# Reshaping a nanobody against a CheW-like domain

The surface this nanobody covered in the models was a patch of strands and neighbouring loops, mixing hydrophobic side chains with polar and charged ones. It belongs to a CheW-like domain-containing protein from unclassified Acidobacteriota. All structures and shifts in binding described here were computed, and none was measured.

The target, possibly one domain of the full protein: MKPLDSILLLKSGQSLFGIELRYIREISSDFSIFPLPAKLANISHLALLRGIPFAVVSSEYFLQIEHKVREKLVVLIGQMGIFVDEAVQSISPEQLSIQENGAESGNSFVKQVVQYRNRIIPILDIQAILNDQPDFEFISI

The starting nanobody: QVQLVESGGGLVQPGRSLRLSCAASGYTVSTRDNAWYRQAPGKQRELVASILPGGIIFYADSVKGRFTISRDNGKNTVYLQMNSLKPEDTAVYYCNVGQFDYWGQGTQVTVSS

Backbone model:
């Protein structure tokens, strides 16, 4: 079992999920959104933050949650981002109850399922999501 | 405007089965965190099983292998199939969505000789 890093607890609609802090560059509300020129299942938008384009990963594709609001962009490694409604708090691993049966998730983009304050929180596998993406270098907009 | 209506509780002998149903309205069950909790007299409410979007399922250790959570998207209903019932499963069972947001009224399950 791989040691879990501290996670950032995130909220999209009524769904909670986590991302390990080592993959997070920043969180911003100051970005521009552009539709993709072609349909992709795993990328929902392009976002510009200070002139730099980021591929916004689709929470519907990776987590199968419904998300219509784009309040904040969580900026990740690999020039990726994900929209959330709220960054709730960071949580250290000792505050989590790690479930032995986390492999029952059935979702290859979920690293682990943890329990926090009587809630079940899937932790995203950011490396798996990166490996599912096209190679993004600089994108001319 | 979320409404959750539980049914299927009752009195059964140990070793028997029951199936609980939670009919949901005001949201789509496949897109939200759904869970069953239970509360025995004098005890705190505990998580029994949950089913999250994307087919992520959790069971408490005390029910693993005996209980199965599932959903039927066409009926917008969440189920808890409870097999091999034991007296310690006696409790009021509550359907929940959104982890804080909405609870059903509860349905009594009593496992007794």
């Amino acid at each position: 079992m791989k040691p879990l890093d501290s996670i950032l607890l995130l909220k999209s609609g009524q769904s909670l999920f986590g991302i390990e802090l080592r993959y997070i560059r920043e969180i911003s509300s100051d970005f521009s959104i552009f539709p993709l020129p072609a349909k992709l299942a795993n990328i929902s938008h392009l976002a510009l933050l200070r002139g730099i384009p980021f591929a916004v990963v689709s929470s519907e594709y990776f987590l199968q949650i419904e998300h219509k609001v784009r309040e904040k962009l969580v900026v990740l490694i690999g020039q990726m981002g994900i929209f959330v409604d709220e960054a709730v708090q960071s949580i250290s691993p000792e505050q989590l109850s790690i479930q032995e049966n986390g492999a029952e998730s059935g979702n290859s983009f979920v690293k682990q399922v943890v329990q926090y304050r009587n809630r079940i929180i899937p932790i995203l596998d950011i490396q798996a999501i990166l490996n599912d993406q096209p190679d993004f270098e600089f994108i001319s907009i | 405007q979320v409404q959750l209506v539980e049914s299927g509780g009752g009195l059964v002998q140990p070793g028997r089965s029951l199936r609980l149903s939670c009919a949901a309205s005001g949201y789509t069950v496949s897109t939200r965190d759904n869970a069953w909790y239970r509360q025995a007299p004098g005890k705190q409410r505990e998580l029994v099983a949950s089913i999250l979007p994307g087919g992520i399922i959790f069971y408490a250790d005390s029910v693993k292998g005996r209980f199965t959570i599932s959903r039927d998207n066409g009926k917008n209903t969440v189920y808890l199939q409870m097999n091999s019932l034991k007296p310690e499963d006696t409790a009021v069972y509550y359907c929940n969505v959104g982890q804080f947001d909405y609870w059903g009224q509860g349905t009594q399950v009593t496992v007794s000789s």

Residues are numbered sequentially along each chain, with no antibody scheme. At the outset, the binder's L47, L52, I56 and F58 lay against the target's I120 and P122, while its CDR3 rested on target R119. Each round altered the best design so far, called the template.

## Round 1: R32→Y and D101→N

R32→Y in CDR1 and D101→N in CDR3 were together predicted to strengthen binding. Binder R32 had only grazed target Q14, whereas the flat tyrosine ring settled against it. Position 101 had no steady contact either way. The binder also lost Y37's hydrogen bond to the target's N118 backbone and F100's contact with R119. Neither change could be credited alone, and both entered the template.

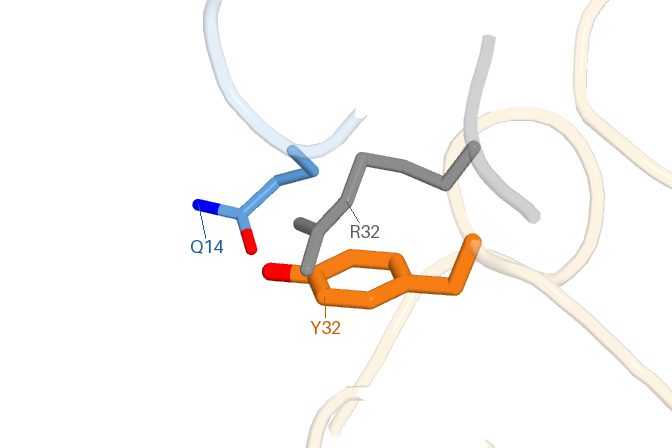
R32→Y beside target Q14, with the old side chain gray, the new one orange and target residues blue. The close-ups each come from a single predicted structure, whose polar contacts are dashed; the text follows the consensus of the predictions, so the two can differ.

## Round 2: G98→V

Predicted binding strengthened with G98→V in CDR3. Glycine had made no steady contact, but valine packed against target R119. Arginine has a hydrocarbon stretch below its charged tip, which plausibly suits a small hydrophobic neighbour. The valine was kept.

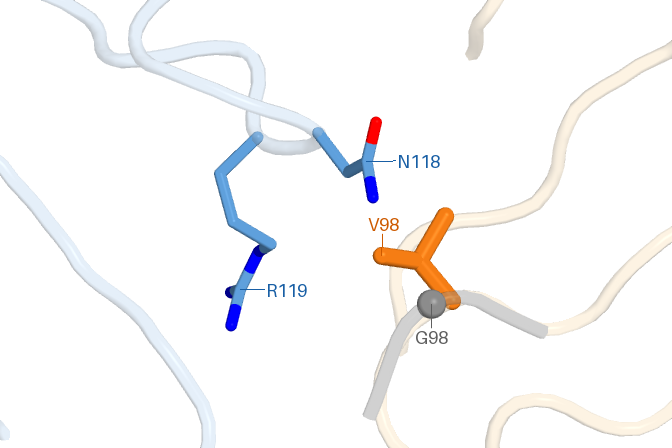
G98→V near target N118 and R119.

## Round 3: F58→L

F58→L in CDR2 was predicted to weaken binding. Phenylalanine had lain against the target's Q99 and I120, while leucine met E100, V113 and I120. It still found hydrophobic partners, so the contacts did not explain the drop. F58 stayed.

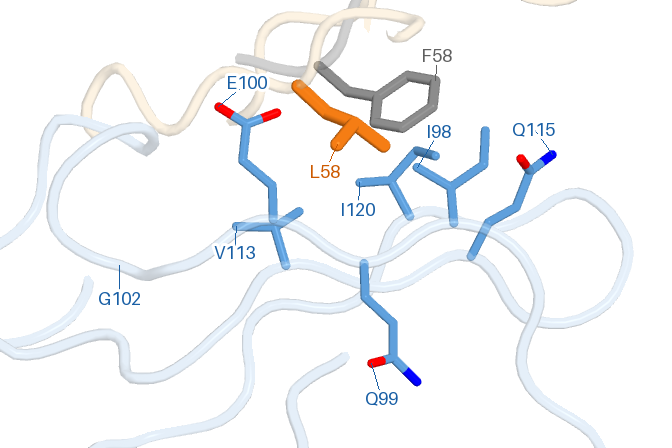
F58→L among target residues including Q99, E100, V113 and I120.

## Round 4: D33→Y

With D33→Y in CDR1, predicted binding weakened sharply. The aspartate had formed a salt bridge with target R119, and the variant could not be placed confidently on the target. Losing the negative charge, adding a bulky ring or both may have been responsible. The template retained D33.

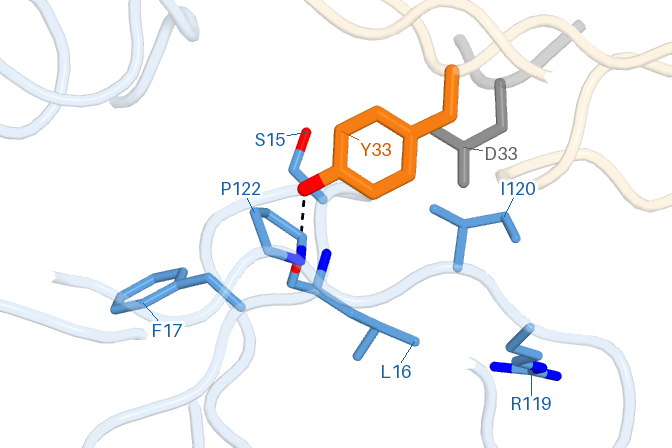
D33→Y with target residues including R119, I120 and P122.

## Round 5: Q99→S

Q99→S in CDR3 was predicted to weaken binding greatly. The binder's glutamine had hydrogen-bonded to the backbone of target Q14 while leaning on R119. Serine, probably too short to serve both partners, left no reliable binding pose and was discarded.

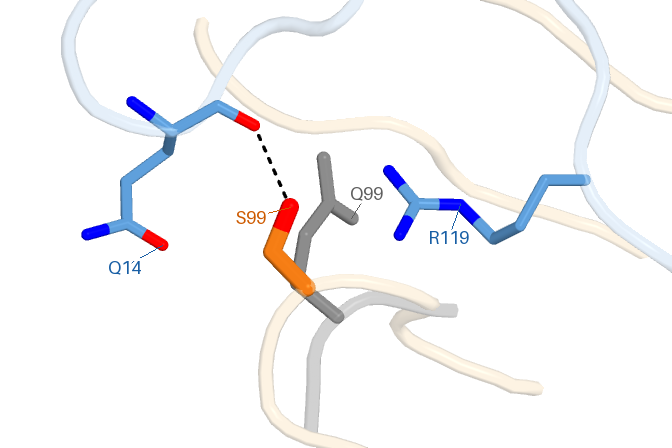
Q99→S with target Q14 and R119.

## Round 6: L52→I and Q99→S

Pairing L52→I in CDR2 with Q99→S also gave far weaker predicted binding. Binder L52 had rested on target I120, but the variant's placement was uncertain. Since the serine alone had already done similar damage, this said little about isoleucine. Neither was adopted.

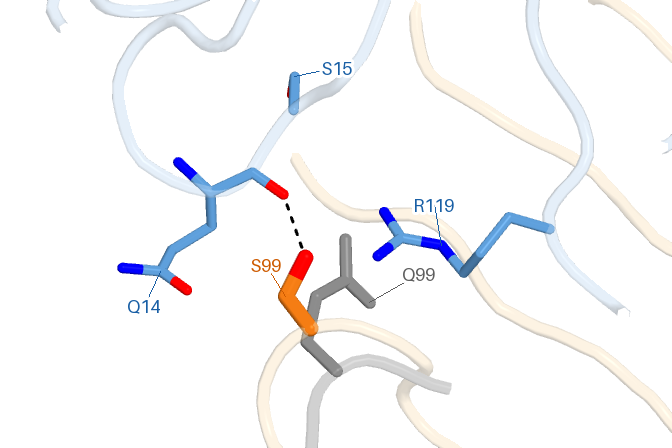
Q99→S, one of the round's two changes, near target Q14, S15 and R119.

## Round 7: Y32→H and S50→G

Y32→H in CDR1 and S50→G in CDR2 left predicted binding about the same. Histidine lost tyrosine's contact with target Q14, and position 50 still only brushed I120.

The nanobody shifted, giving up its D33 salt bridge to R119 and its K64 contact with target N101, while framework residues Y37 and R45 hydrogen-bonded to target N118. These gains may have offset the losses. The template was unchanged.

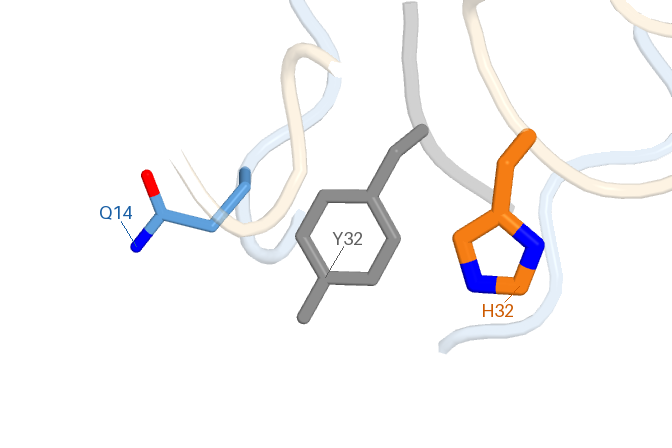
Y32→H beside target Q14.

## Round 8: F58→M and Q99→K

The combination of F58→M and Q99→K was predicted to weaken binding severely. No dependable pose remained to replace F58's packing on target I120 or the glutamine's bond to target Q14. Lysine would bring a positive charge near R119, a possible penalty, though the two changes could not be separated here. Both were dropped.

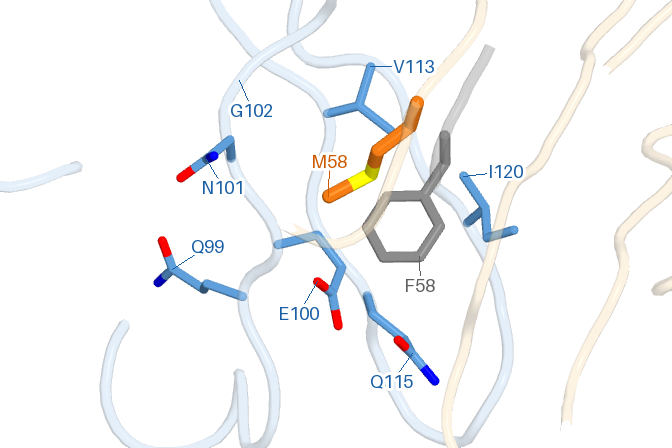
F58→M amid target residues including Q99, V113 and I120.

## Round 9: T31→S and Y59→A

T31→S in CDR1 and Y59→A in CDR2 strengthened predicted binding. Position 31 remained at the fringe of target Q14, and alanine gave up tyrosine's contact with target E104.

Meanwhile, binder K64 traded its contact with target N101 for a salt bridge to E104, and binder I57 gained a backbone-to-backbone hydrogen bond with target S105. Removing the ring may have made room for this, although neither change was tried alone. The pair joined the template.

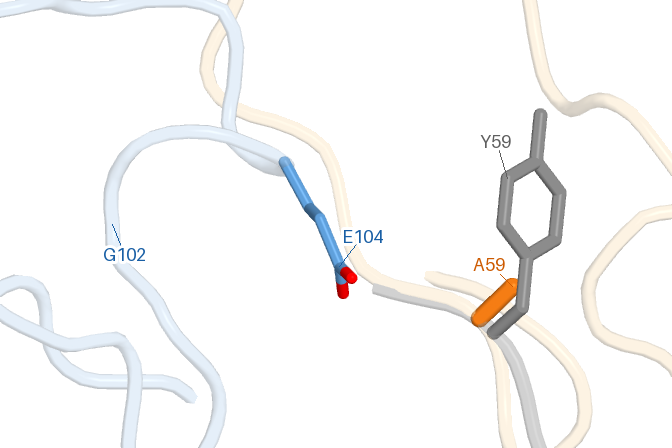
Y59→A near target G102 and E104.

## Round 10: I56→D and F58→W

Binding was predicted to weaken steeply with I56→D and F58→W in CDR2. Binder I56 had covered target P122, and F58 now sat against I98, E100, V113 and I120. The variant had no convincing pose. A charge beside proline or an oversized ring could each have been costly, and neither was kept.

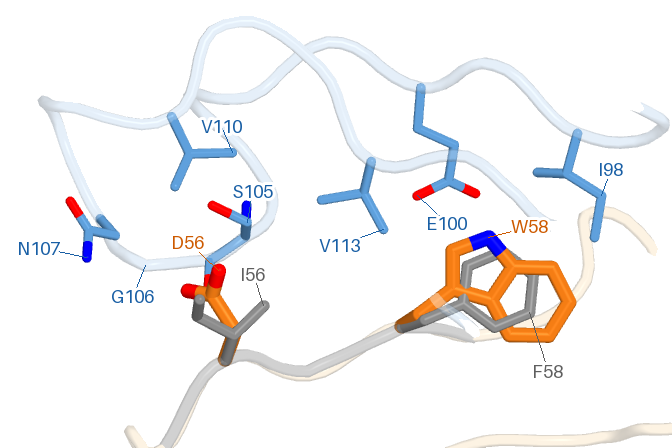
I56→D and F58→W laid onto the template's pose, near target residues including I98, E100 and V113.

## Round 11: I57→K and N96→S

I57→K in CDR2 with N96→S in CDR3 weakened predicted binding. Isoleucine's packing and backbone bond with target S105 gave way to glancing contacts between lysine and target E104 and S105. Position 96 had no steady contact before or after, making lysine the likelier cause, though it was not isolated. The template stood.

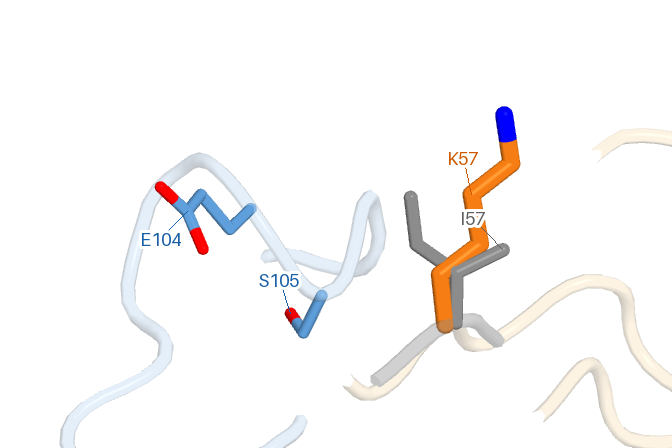
I57→K beside target E104 and S105.

## Round 12: F58→G

F58→G made little difference to predicted binding. Glycine merely skimmed target Q99 and I120, and the nanobody moved. Binder Y37 and R45 engaged target N118, while Y32, I57 and K64 lost their holds on target Q14, S105 and E104, respectively. The alternative pose apparently compensated, but F58 remained in the template.

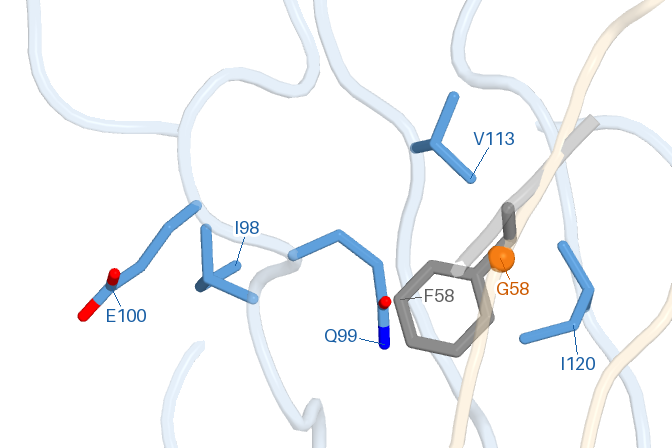
F58→G with target I98, Q99, E100, V113 and I120.

## Round 13: Y32→L and Q99→D

Much weaker binding was predicted for Y32→L with Q99→D. Both original binder residues had contacted target Q14, and no trustworthy pose emerged without them. Aspartate might have suited R119's charge, but it lacks glutamine's reach and hydrogen-bond-donating amide. Blame could not be assigned, and both changes were set aside.

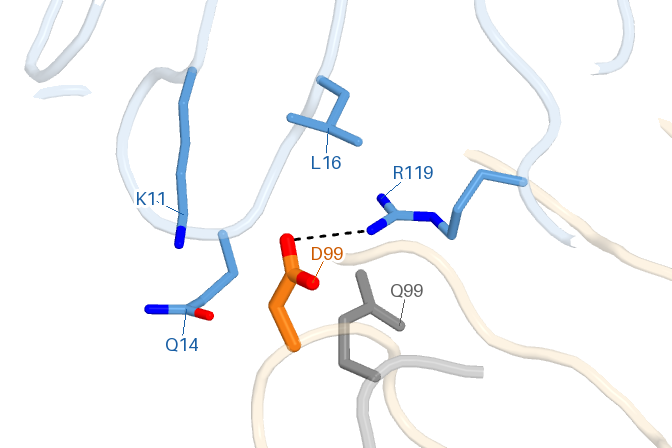
Q99→D near target K11, Q14, L16 and R119.

## Round 14: I56→R and I57→L

Together, I56→R and I57→L were predicted to weaken binding drastically. These CDR2 isoleucines had rested on target P122 and S105, and the variant could not be positioned with confidence. Added charge or altered branching may have spoiled the fit. Both isoleucines stayed.

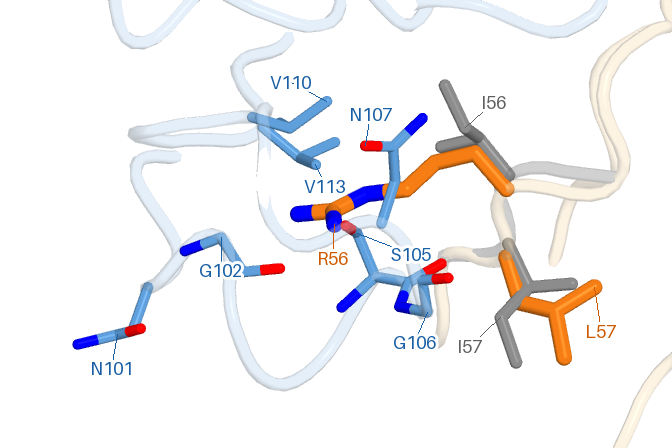
I56→R and I57→L laid onto the template's pose, near target residues including S105, N107 and V110.

## Round 15: P53→T and I56→L

Predicted binding weakened heavily after P53→T and I56→L in CDR2, and no credible pose was found. Binder P53 had only lightly touched target S15 and I65, but its rigidity may have shaped the loop. Alternatively, leucine may have fitted target P122 poorly. Neither change went forward.

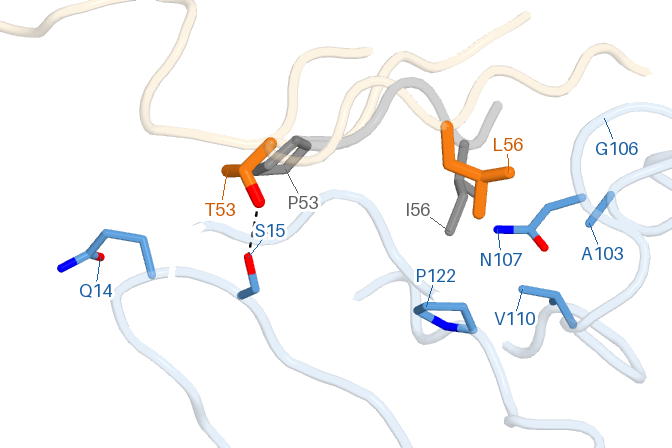
P53→T and I56→L with target residues including S15, V110 and P122.

## Round 16: F58→M

On its own, F58→M was predicted to weaken binding by a wide margin. Methionine touched target Q99 and I120 but lost the ring's contacts with I98, E100 and V113, and binder I57's bond to target S105 disappeared. Given glycine's tolerance, lost bulk alone could not explain this. Perhaps methionine, like leucine, neither replaced the ring nor allowed a compensating shift. It was not retained.

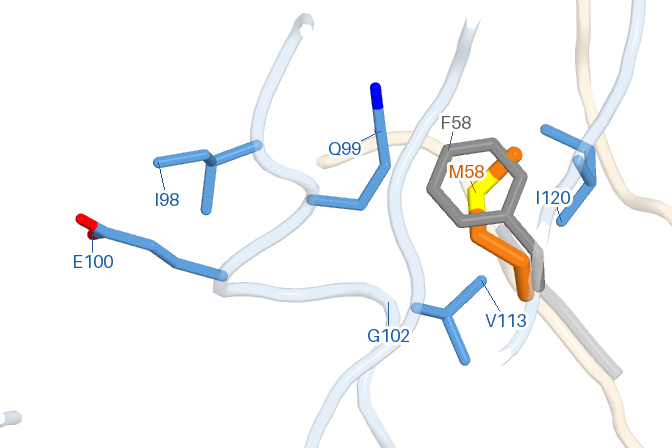
F58→M among target residues including I98, E100, V113 and I120.

## What this target wants

The best design came from round 9 and carried T31→S, R32→Y, Y59→A, G98→V and D101→N. It was predicted to bind far more strongly than the starting nanobody, with moderate confidence in the modelled interface.

Its sequence: QVQLVESGGGLVQPGRSLRLSCAASGYTVSSYDNAWYRQAPGKQRELVASILPGGIIFAADSVKGRFTISRDNGKNTVYLQMNSLKPEDTAVYYCNVVQFNYWGQGTQVTVSS

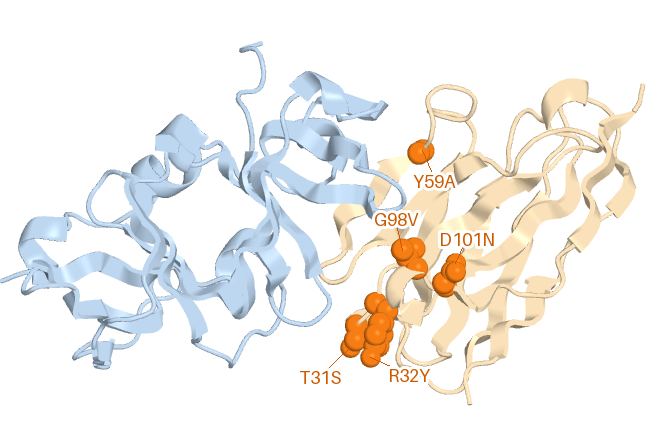
The final complex, with the target pale blue, the binder pale orange and side chains that differ from the start as orange spheres.

The predictions favor surrounding target R119 with an acid at binder position 33, a small hydrophobic side chain at 98 and glutamine at 99. That glutamine also bonded to the backbone of target Q14, against which binder Y32 packed.

Across the target's hydrophobic strand residues, including V113, I120 and P122, they favor keeping binder L47, L52, I56 and F58. At the polar edge, they favor binder I57 against target S105 and K64 paired with E100 and E104, possibly helped by a small residue at 59. Binder D61 remained near the like-charged target E100, an untested liability.

The models argue against tyrosine at binder position 33, serine at 99, and leucine or methionine at 58. They also discourage replacing I56 or I57, especially with charged residues, though that evidence came only from paired changes.